# Shaping an antibody interface against a DUF551 protein

The surface covered by the antibody in this study was largely polar, a patch of short strands and loops in which acidic side chains were interspersed with a few basic and hydrophobic ones. It belonged to a DUF551 domain-containing protein from Phyllobacteriaceae, and the binder was an Fv, a pair of heavy and light variable domains. Every structure and outcome described here was computed, and none came from a binding measurement.

Target sequence: MADRKPIASAPTDGSKVTVLWKDGAGVVSESVGQYRDGAWWVYTDSDTQKKVDPTSWRPVSSDDDDDQ

Starting antibody: VH: EVQLVQSGAEVKKPGESLKISCKGSGYTFTNYNIGWVRQMPGKGLEWMGMISIKLGIAYYSEKFKVQVTISADKSISTAYLQWSSLKASDTAMYYCARMGYGLSTPLDYWGQGTLVTVSS VL: DIVMTQTPLSLSVTPGQPASISCRSSQSLRVLPRLYLLHWYLQKPGQSPQLLIYERSKRASGVPDRFSGSGSGTDFTLKISRVEAEDVGVYYCMQDLQTPLTFGQGTKVEIK

Computed backbone of the complex, before any changes:
């Protein structure tokens, strides 16, 4: 199910979204990110962040929370 | 030590303008956003909006978007909350708070609050 | 907007006894496997709010280990294992998944 929207339509107010971007090697990735300080940032865990140039976004998934 | 020091209490009449301040110290001011929180007498906490200090761009809760202006002067490490025309319903305690760095943005340090009283 | 609902709104506790506060969000606050954008604050009488627990279960600096946070999805709990006089005040949950940031209504904790 593909419900991605163009990145230009994404909120820029710090709301968290899932973004999709292509890295320098051409690999497509997807993670939770936010727009902050004029750039898109993604996180792979709570301590690691990087600046990316995403092409699309979707709302953060509301799938069942499984903390097991 | 991280500190946010707010300007002092204000007693105003309806229709007057007001600008209150929040000065940050003990950290790199431009690395963090500043949020503003209202607490009406006897009531809970309401987030009003925030400012990106680095960019000078403010973001507002829809409830407050036309009622206040949020701004900053990064050369003196100070954020501002401002009304062009106060109403009696603006009587409240106003806090500034530093928003956390990163994906998670808890309000980790708070100013002491500025009591604004608006009465005729 | 994400609605945050606290129960109870008021709680009177004998010193040394446990206390438990519930917070429910109108949508899941989980953004990564171990990251929940749910935070707890304490506002002691006459003071500014202070960060108590962040990211569901992490204690802020200087917060005693008698405070713990738990929960998942939309249902979160703050526990105080043994309430002390200094724990009196109003406790708020807050989410930062979406702007506007929103707080629960607050839970007033008193010593009886």
């Amino acid at each position: 199910m593909a419900d991605r929207k163009p990145i230009a339509s994404a909120p820029t107010d710090g709301s968290k979204v899932t973004v999709l971007w292509k890295d320098g090697a051409g690999v497509v990735s997807e993670s939770v990110g936010q727009y902050r300080d004029g750039a898109w940032w993604v996180y792979t865990d709570s301590d690691t962040q990087k600046k990316v140039d995403p092409t699309s976004w979707r709302p953060v998934s509301s799938d069942d929370d499984d903390d097991q | 030590e991280v500190q946010l020091v707010q300007s002092g209490a204000e007693v105003k009449k309806p229709g007057e303008s007001l600008k209150i301040s929040c000065k940050g110290s003990g950290y790199t001011f431009t690395n963090y956003n500043i949020g503003w929180v209202r607490q009406m007498p006897g009531k809970g906490l309401e987030w009003m909006g925030m400012i990106s200090i680095k960019l000078g761009i403010a973001y507002y809760s829809e409830k407050f978007k036309v009622q206040v202006t949020i701004s900053a002067d990064k050369s003196i490490s100070t954020a501002y909350l401002q009304w062009s025309s106060l109403k009696a319903s603006d009587t409240a305690m106003y806090y500034c708070a530093r928003m956390g760095y990163g994906l998670s943005t808890p309000l980790d340090y708070w100013g002491q609050g500025t009591l604004v009283t608006v009465s005729s | 907007d994400i609605v945050m609902t606290q129960t109870p709104l008021s709680l009177s506790v004998t010193p040394g006894q446990p206390a438990s506060i519930s917070c429910r969000s109108s949508q899941s606050l989980r953004v990564l496997p171990r990251l929940y954008l749910l935070h707890w604050y304490l506002q002691k009488p006459g003071q500014s709010p202070q960060l108590l627990i962040y990211e569901r279960s992490k204690r802020a600096s200087g917060v005693p280990d008698r405070f713990s946070g738990s929960g998942s999805g939309t249902d979160f709990t703050l526990k105080i294992s043994r309430v002390e006089a200094e724990d009196v005040g109003v406790y708020y949950c807050m989410q930062d998944l979406q702007t506007p940031l929103t707080f629960g209504q607050g839970t007033k904790v008193e010593i009886k």

Residues are numbered sequentially along each chain, not by an antibody convention. Antibody residues are labelled heavy or light, and unlabelled residues belong to the target. Each trial made one or more swaps in the reference, meaning the best design up to that point, and was judged against it.

At the start, heavy CDR-H2 lay against T12, D13 and D37, while CDR-H3 reached K16, Q34, R36 and Y43. Light CDR-L3 followed the loop from D13 to K16, and CDR-L1 met K16, V32, D45 and D65.

## The K16 loop and the D37 turn

Trial 1 combined light R56E+L101Y, in CDR-L2 and CDR-L3. Neither original residue had a steady contact with the target. Predicted binding was stronger, and the variant became the reference. Light E56 still made no lasting contact, light Y101 just grazed G14 and K16, and heavy Y59 lost its packing against T12. The tyrosine may have filled space beside the loop, but such faint contacts did not explain the gain or show which swap supplied it.

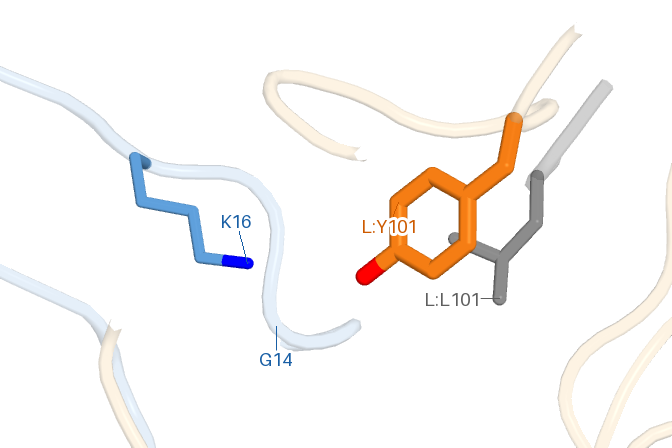
Light L101Y is shown near G14 and K16, with the old side chain gray, the new one orange and target residues blue. Throughout, dashed lines are the polar contacts of just the one model drawn; a bond that most other predictions lack is treated as absent in the text.

Trial 2 made heavy L55E + light Y101L. The heavy leucine had rested against D37, and the light tyrosine had skimmed G14 and K16. The pair was computed to be unfavorable and was dropped. Heavy E55 hydrogen-bonded to the backbone of D37 and G38, but brought its negative charge close to that of D37. Repulsion may have outweighed both these bonds and a new salt bridge from light K58 to D47, although removing the tyrosine could also have contributed.

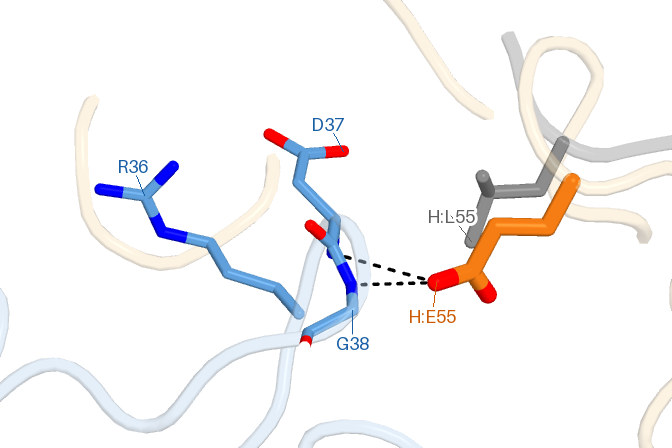
Heavy L55E is shown with R36, D37 and G38.

In trial 3, heavy T105Q + light L35I replaced a threonine at the fringe of K16 and a leucine lying against S46. Predicted binding was weaker, so the reference stood. Heavy Q105 and light Y101 both formed hydrogen bonds to K16, and light I35 kept the S46 contact. The contacts offered no clear cause for the loss. In general, a new hydrogen bond need not pay for the water it displaces or the side-chain freedom it removes.

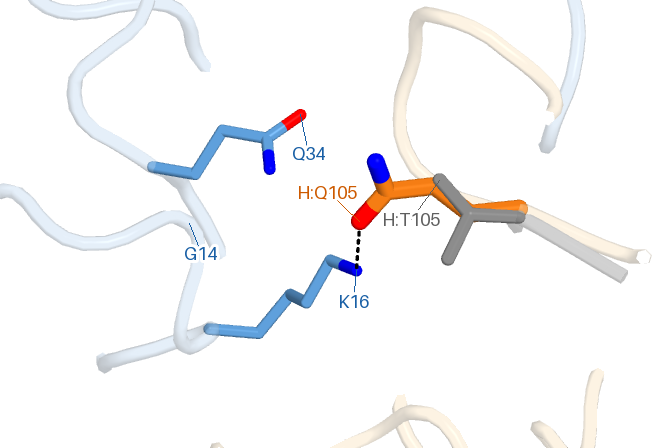
Heavy T105Q appears beside G14, K16 and Q34.

Trial 4, heavy L55R+T105Q, changed the leucine against D37 and the threonine near K16. It was predicted to be damaging and was not kept. The arginine lay along D37 and bonded to its backbone, and the hydrogen bonds to K16 seen in trial 3 returned. Despite its positive charge, the arginine made no salt bridge with D37. The glutamine common to both trials was a plausible liability, though it had not been tested alone.

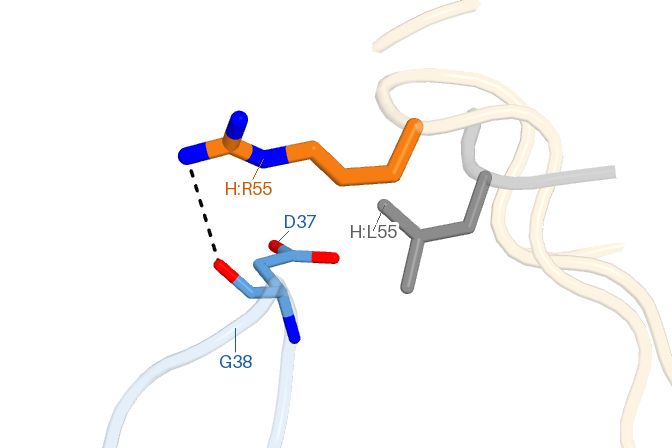
Heavy L55R is drawn next to D37 and G38.

Trial 5 used heavy L55E + light L32G to replace leucines that had contacted D37 and D45, respectively. Predicted binding was far weaker, and the variant was discarded. The antibody could not be placed reliably on the target, so no new contacts could be read. Glycine removes a side chain and loosens the backbone, which may have unsettled CDR-L1 while the glutamate added repulsion near D37.

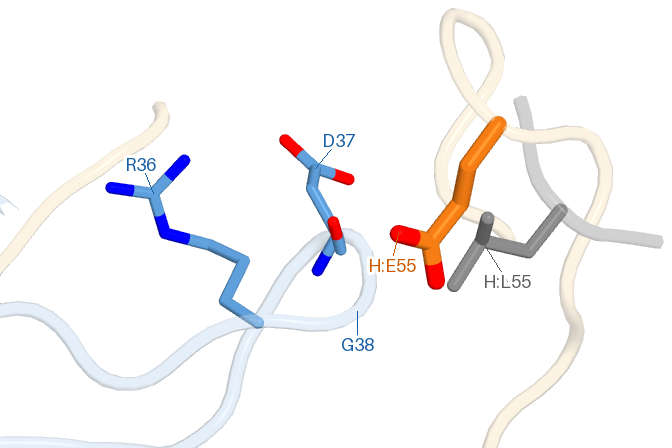
The site of heavy L55E is shown with R36, D37 and G38.

Trial 6 introduced heavy L55W+G102Y. The leucine had leaned on D37, and the glycine backbone had hydrogen-bonded to Q34. The result was computed to be unfavorable, leaving the reference unchanged. The tryptophan covered D37 and G38, but heavy Y102 only brushed R36 and no longer bonded to Q34. The antibody shifted, and heavy L103 lost its backbone bond to K16. One likely explanation was that CDR-H3 lacked room for a ring where glycine had allowed a close approach.

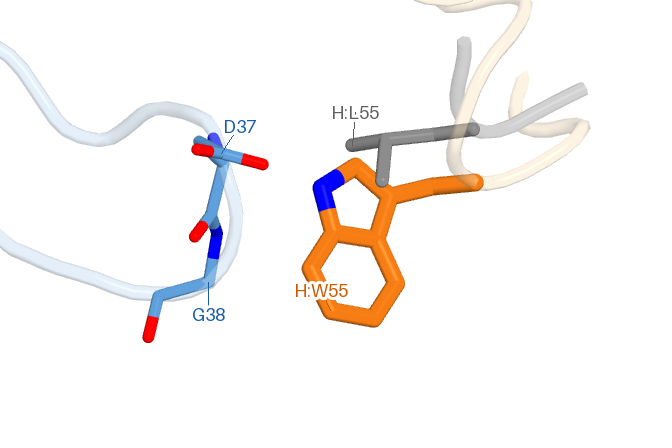
Heavy L55W is shown alongside D37 and G38.

## The CDR3 loops and their neighbors

Trial 7 made light E55R+L97S. The glutamate had lightly touched S46, while the leucine had contacted V60 and shared a backbone-to-backbone hydrogen bond with K16. Predicted binding weakened, and neither swap was retained. Light R55 formed a salt bridge with D47, and light S97 kept the backbone bond but lost V60. Heavy L103 gained contacts with D47 and T48 while giving up its bond to K16. The new ion pair apparently did not compensate for these losses.

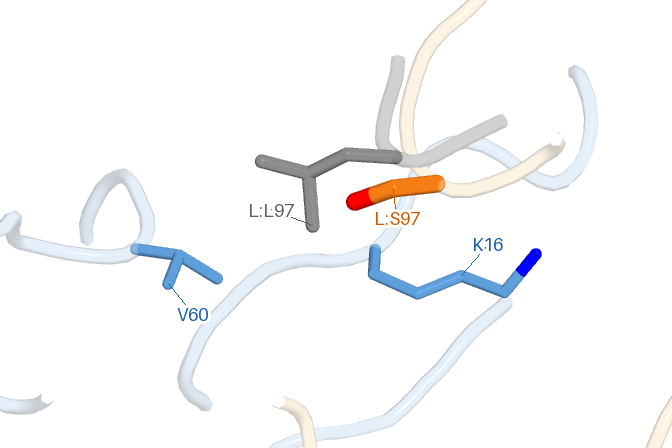
Light L97S is drawn with K16 and V60.

Trial 8, heavy N31D+T105N, altered a CDR-H1 asparagine with no steady contact and the threonine at the edge of K16. The pair was predicted to be advantageous and was carried forward. Heavy N105 hydrogen-bonded to K16, while heavy D31 found no steady partner. Elsewhere, heavy Y101 bonded to Q49, heavy Y59 regained its packing with T12, and light D96 formed a salt bridge with K16. Glutamine had also reached K16, so the bond alone was no explanation. The shorter asparagine may have made it with less strain, or heavy D31 may have helped indirectly.

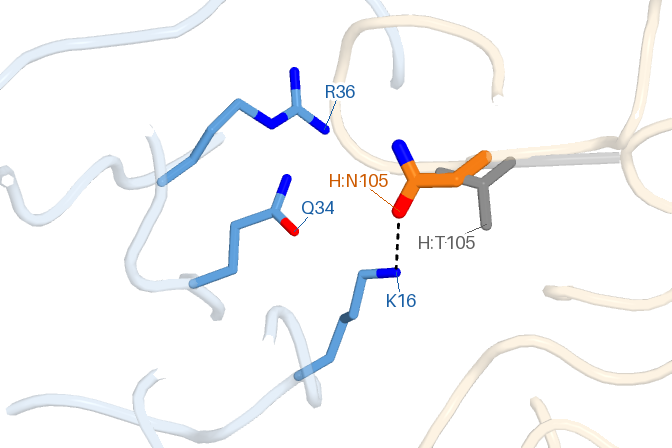
Heavy T105N appears with K16, Q34 and R36.

## Around R36, D37 and the strands

In trial 9, heavy S52F+L55E replaced a serine that had just reached D37 and the leucine resting against it. The combination was computed to be unfavorable and was set aside. The phenylalanine settled against R36, and the glutamate again bonded to the D37 backbone at the price of neighboring like charges. The bond from heavy Y101 to Q49 and the salt bridge from light D96 to K16 disappeared. Repulsion, added bulk or both could have been responsible.

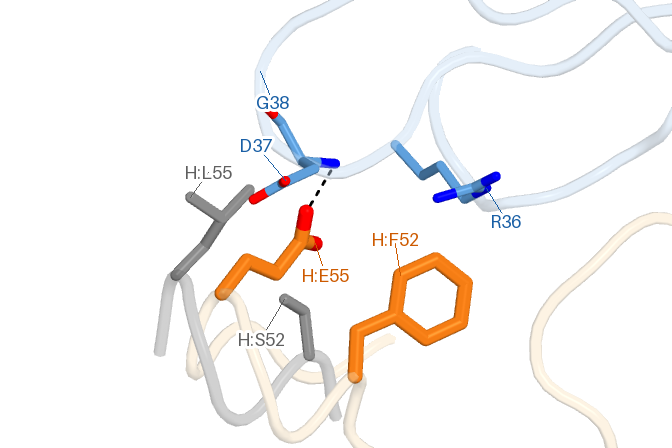
Heavy S52F+L55E is shown near R36, D37 and G38.

Trial 10, heavy L55E+I57K, changed the same leucine at D37 along with an isoleucine that had no stable contact. Predicted binding fell below that of the reference, which was retained. The glutamate sat by D37 as before, and the new lysine scarcely reached T12. Heavy Y101 gained hydrogen bonds to R36 and D37, but heavy K54 lost its packing and salt bridge with D37, and heavy Y59 lost its bond to T12. The added charges seemed to have disturbed the existing CDR-H2 contacts.

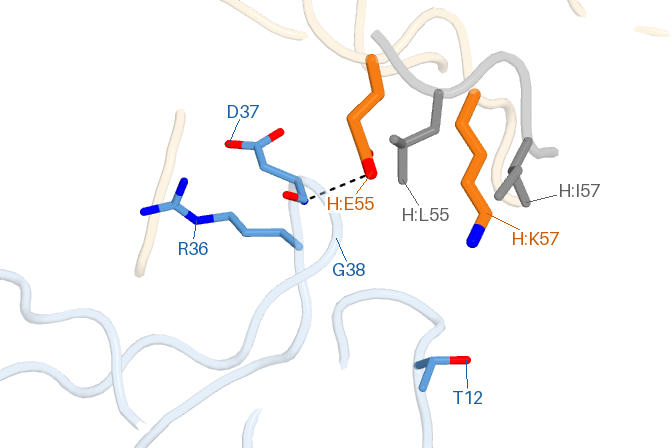
Heavy L55E+I57K is drawn with T12, R36, D37 and G38.

Trial 11 made heavy L55Y+L103F. The first leucine had contacted D37. The second had nestled among V32, Y43 and S46, with its backbone bonded to K16 and S46. The pair was predicted to be severely damaging and was rejected. The tyrosine stayed against D37, while the phenylalanine spread across K16, V32, G33, Q34 and Y43 and lost S46. The antibody moved, separating heavy K54 from D37 and breaking the bond from heavy Y59 to T12. The larger rings probably won their contacts by displacing a better overall fit.

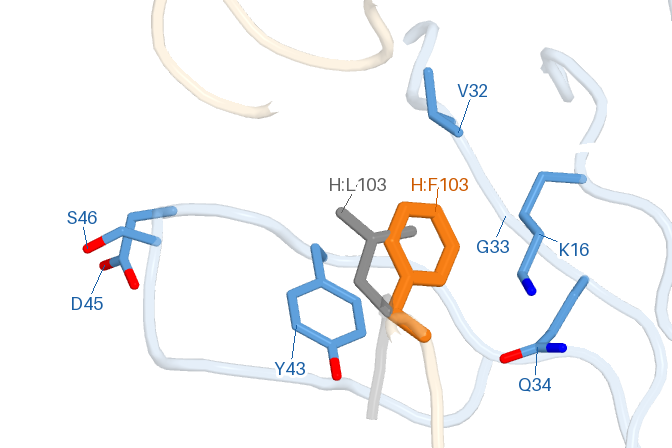
Heavy L103F is shown among K16, V32, G33, Q34, Y43, D45 and S46.

Trial 12 paired heavy Y101R + light L35N. The tyrosine had lain against R36 and Q49, hydrogen-bonding to the latter, and the leucine had contacted S46. The swaps were predicted to be tolerated, with no clear gain, so the reference stayed. The arginine formed a salt bridge with D37 but approached the positive R36, and light N35 kept only a glancing contact with S46. Heavy L103 also lost its backbone bond to K16. Gains and losses may have roughly cancelled.

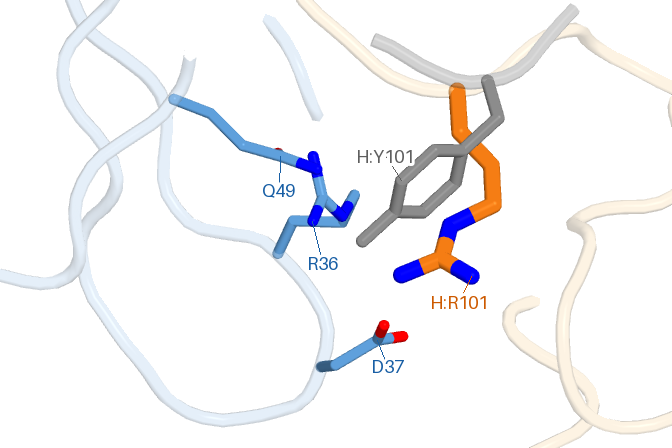
Heavy Y101R appears beside R36, D37 and Q49.

## The S46 edge and the R36 flank

Trial 13 made the single swap light L35V, shortening the leucine that rested on S46. It was computed to be favorable and entered the reference. The valine hardly touched S46, but light L32 gained packing with Y43 and light L97 with K16, while the light D96 salt bridge was lost. Here the gain could be assigned to one swap. A smaller nonpolar side chain probably let the surrounding light-chain loops settle closer.

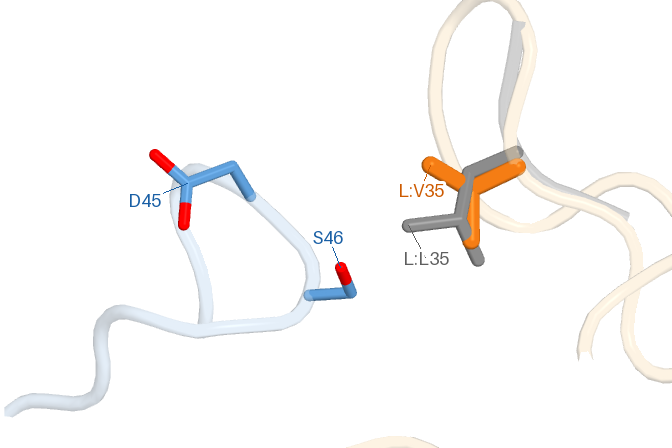
Light L35V is shown with D45 and S46.

Trial 14, heavy N105W + light D96Y, replaced residues that both hydrogen-bonded to K16, the aspartate through its backbone. Predicted binding was weaker, and the swaps were dropped. Light Y96 preserved the backbone bond, but heavy W105 lost K16 and merely grazed D47. Heavy Y101 also lost its bond to Q49. The space beside the lysine appeared to suit a small polar group better than a bulky ring, though either swap could have carried the cost.

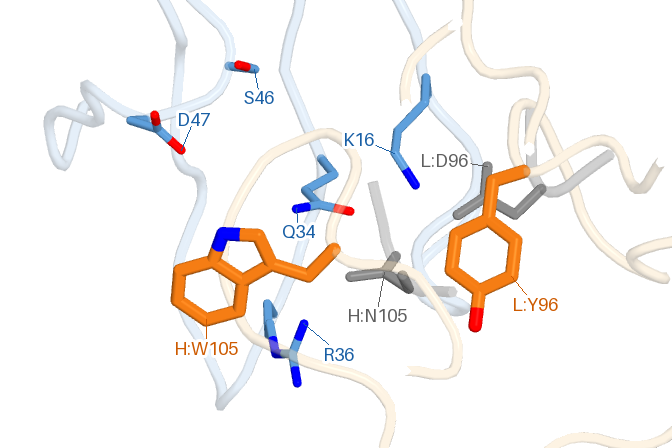
Heavy N105W + light D96Y is drawn with K16, Q34, R36, S46 and D47.

In trial 15, heavy D31W + light E55H changed an aspartate that by now brushed R36 and a glutamate that hydrogen-bonded to S46. The variant was computed to be strongly unfavorable and was not adopted. The tryptophan remained marginal to R36, and the histidine touched S46 without bonding to it. The bond from heavy Y101 to Q49 and the contact of light L32 with V32 were also lost. The missing hydrogen bonds may have mattered, but they only partly explained so large a decline.

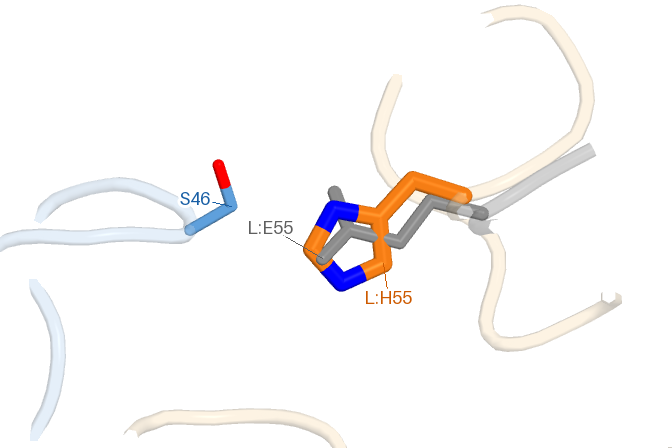
Light E55H is shown next to S46.

Trial 16 made heavy D31G+Y32D, where both original residues had only skirted R36. Predicted binding was essentially unchanged, and the reference was kept. The glycine backbone hydrogen-bonded to R36, the new aspartate stayed at its fringe, and heavy K54 lost its salt bridge with D37. One polar interaction may simply have been traded for another.

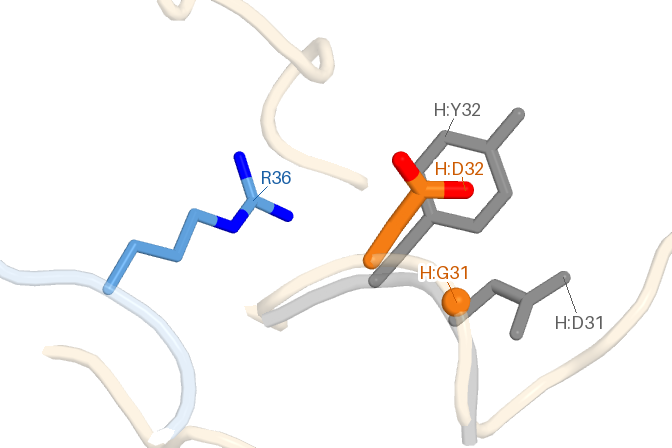
Heavy D31G+Y32D is drawn beside R36.

## The interface as a whole

The best design was the one from trial 13, carrying heavy N31D+T105N and light L35V+R56E+L101Y. Its predicted binding was far stronger than that of the starting antibody, and its interface was modelled with confidence.

Final antibody: VH: EVQLVQSGAEVKKPGESLKISCKGSGYTFTDYNIGWVRQMPGKGLEWMGMISIKLGIAYYSEKFKVQVTISADKSISTAYLQWSSLKASDTAMYYCARMGYGLSNPLDYWGQGTLVTVSS VL: DIVMTQTPLSLSVTPGQPASISCRSSQSLRVLPRVYLLHWYLQKPGQSPQLLIYEESKRASGVPDRFSGSGSGTDFTLKISRVEAEDVGVYYCMQDLQTPYTFGQGTKVEIK

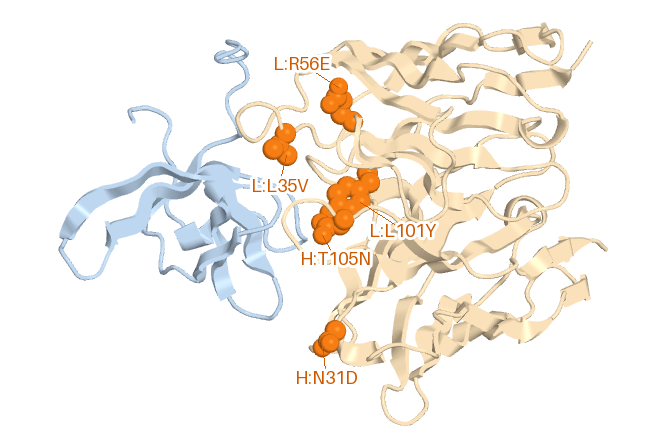
The whole final complex is shown with the target pale blue, the antibody pale orange and the side chains that differ from the start as orange spheres.

The predictions favored a binder that surrounded K16 with hydrogen bonds, from the backbones of heavy L103, light D96 and light L97 and from a short amide at heavy position 105. Heavy Y59 and light T99 held the adjoining loop. Across the strands, the favored arrangement kept heavy G102 close to Q34, heavy Y101 against R36 and Q49, and leucines at heavy 103 and light 32 against Y43. At D37 it paired the positive heavy K54 with the nonpolar heavy L55. Near S46 it combined a hydrogen-bonding light E55 with a compact valine at light 35, the only swap whose benefit was isolated.

The predictions argued against an acid beside D37, large rings at heavy 102, 103 or 105, and trimming light L32 or L97, and no variant that replaced heavy L55 or light E55 matched its reference. These cautions all came from paired swaps, so the share of each position remained uncertain. Overall, the predictions favored modestly sized side chains that preserved the backbone hydrogen bonds over extra bulk or charge that rearranged them.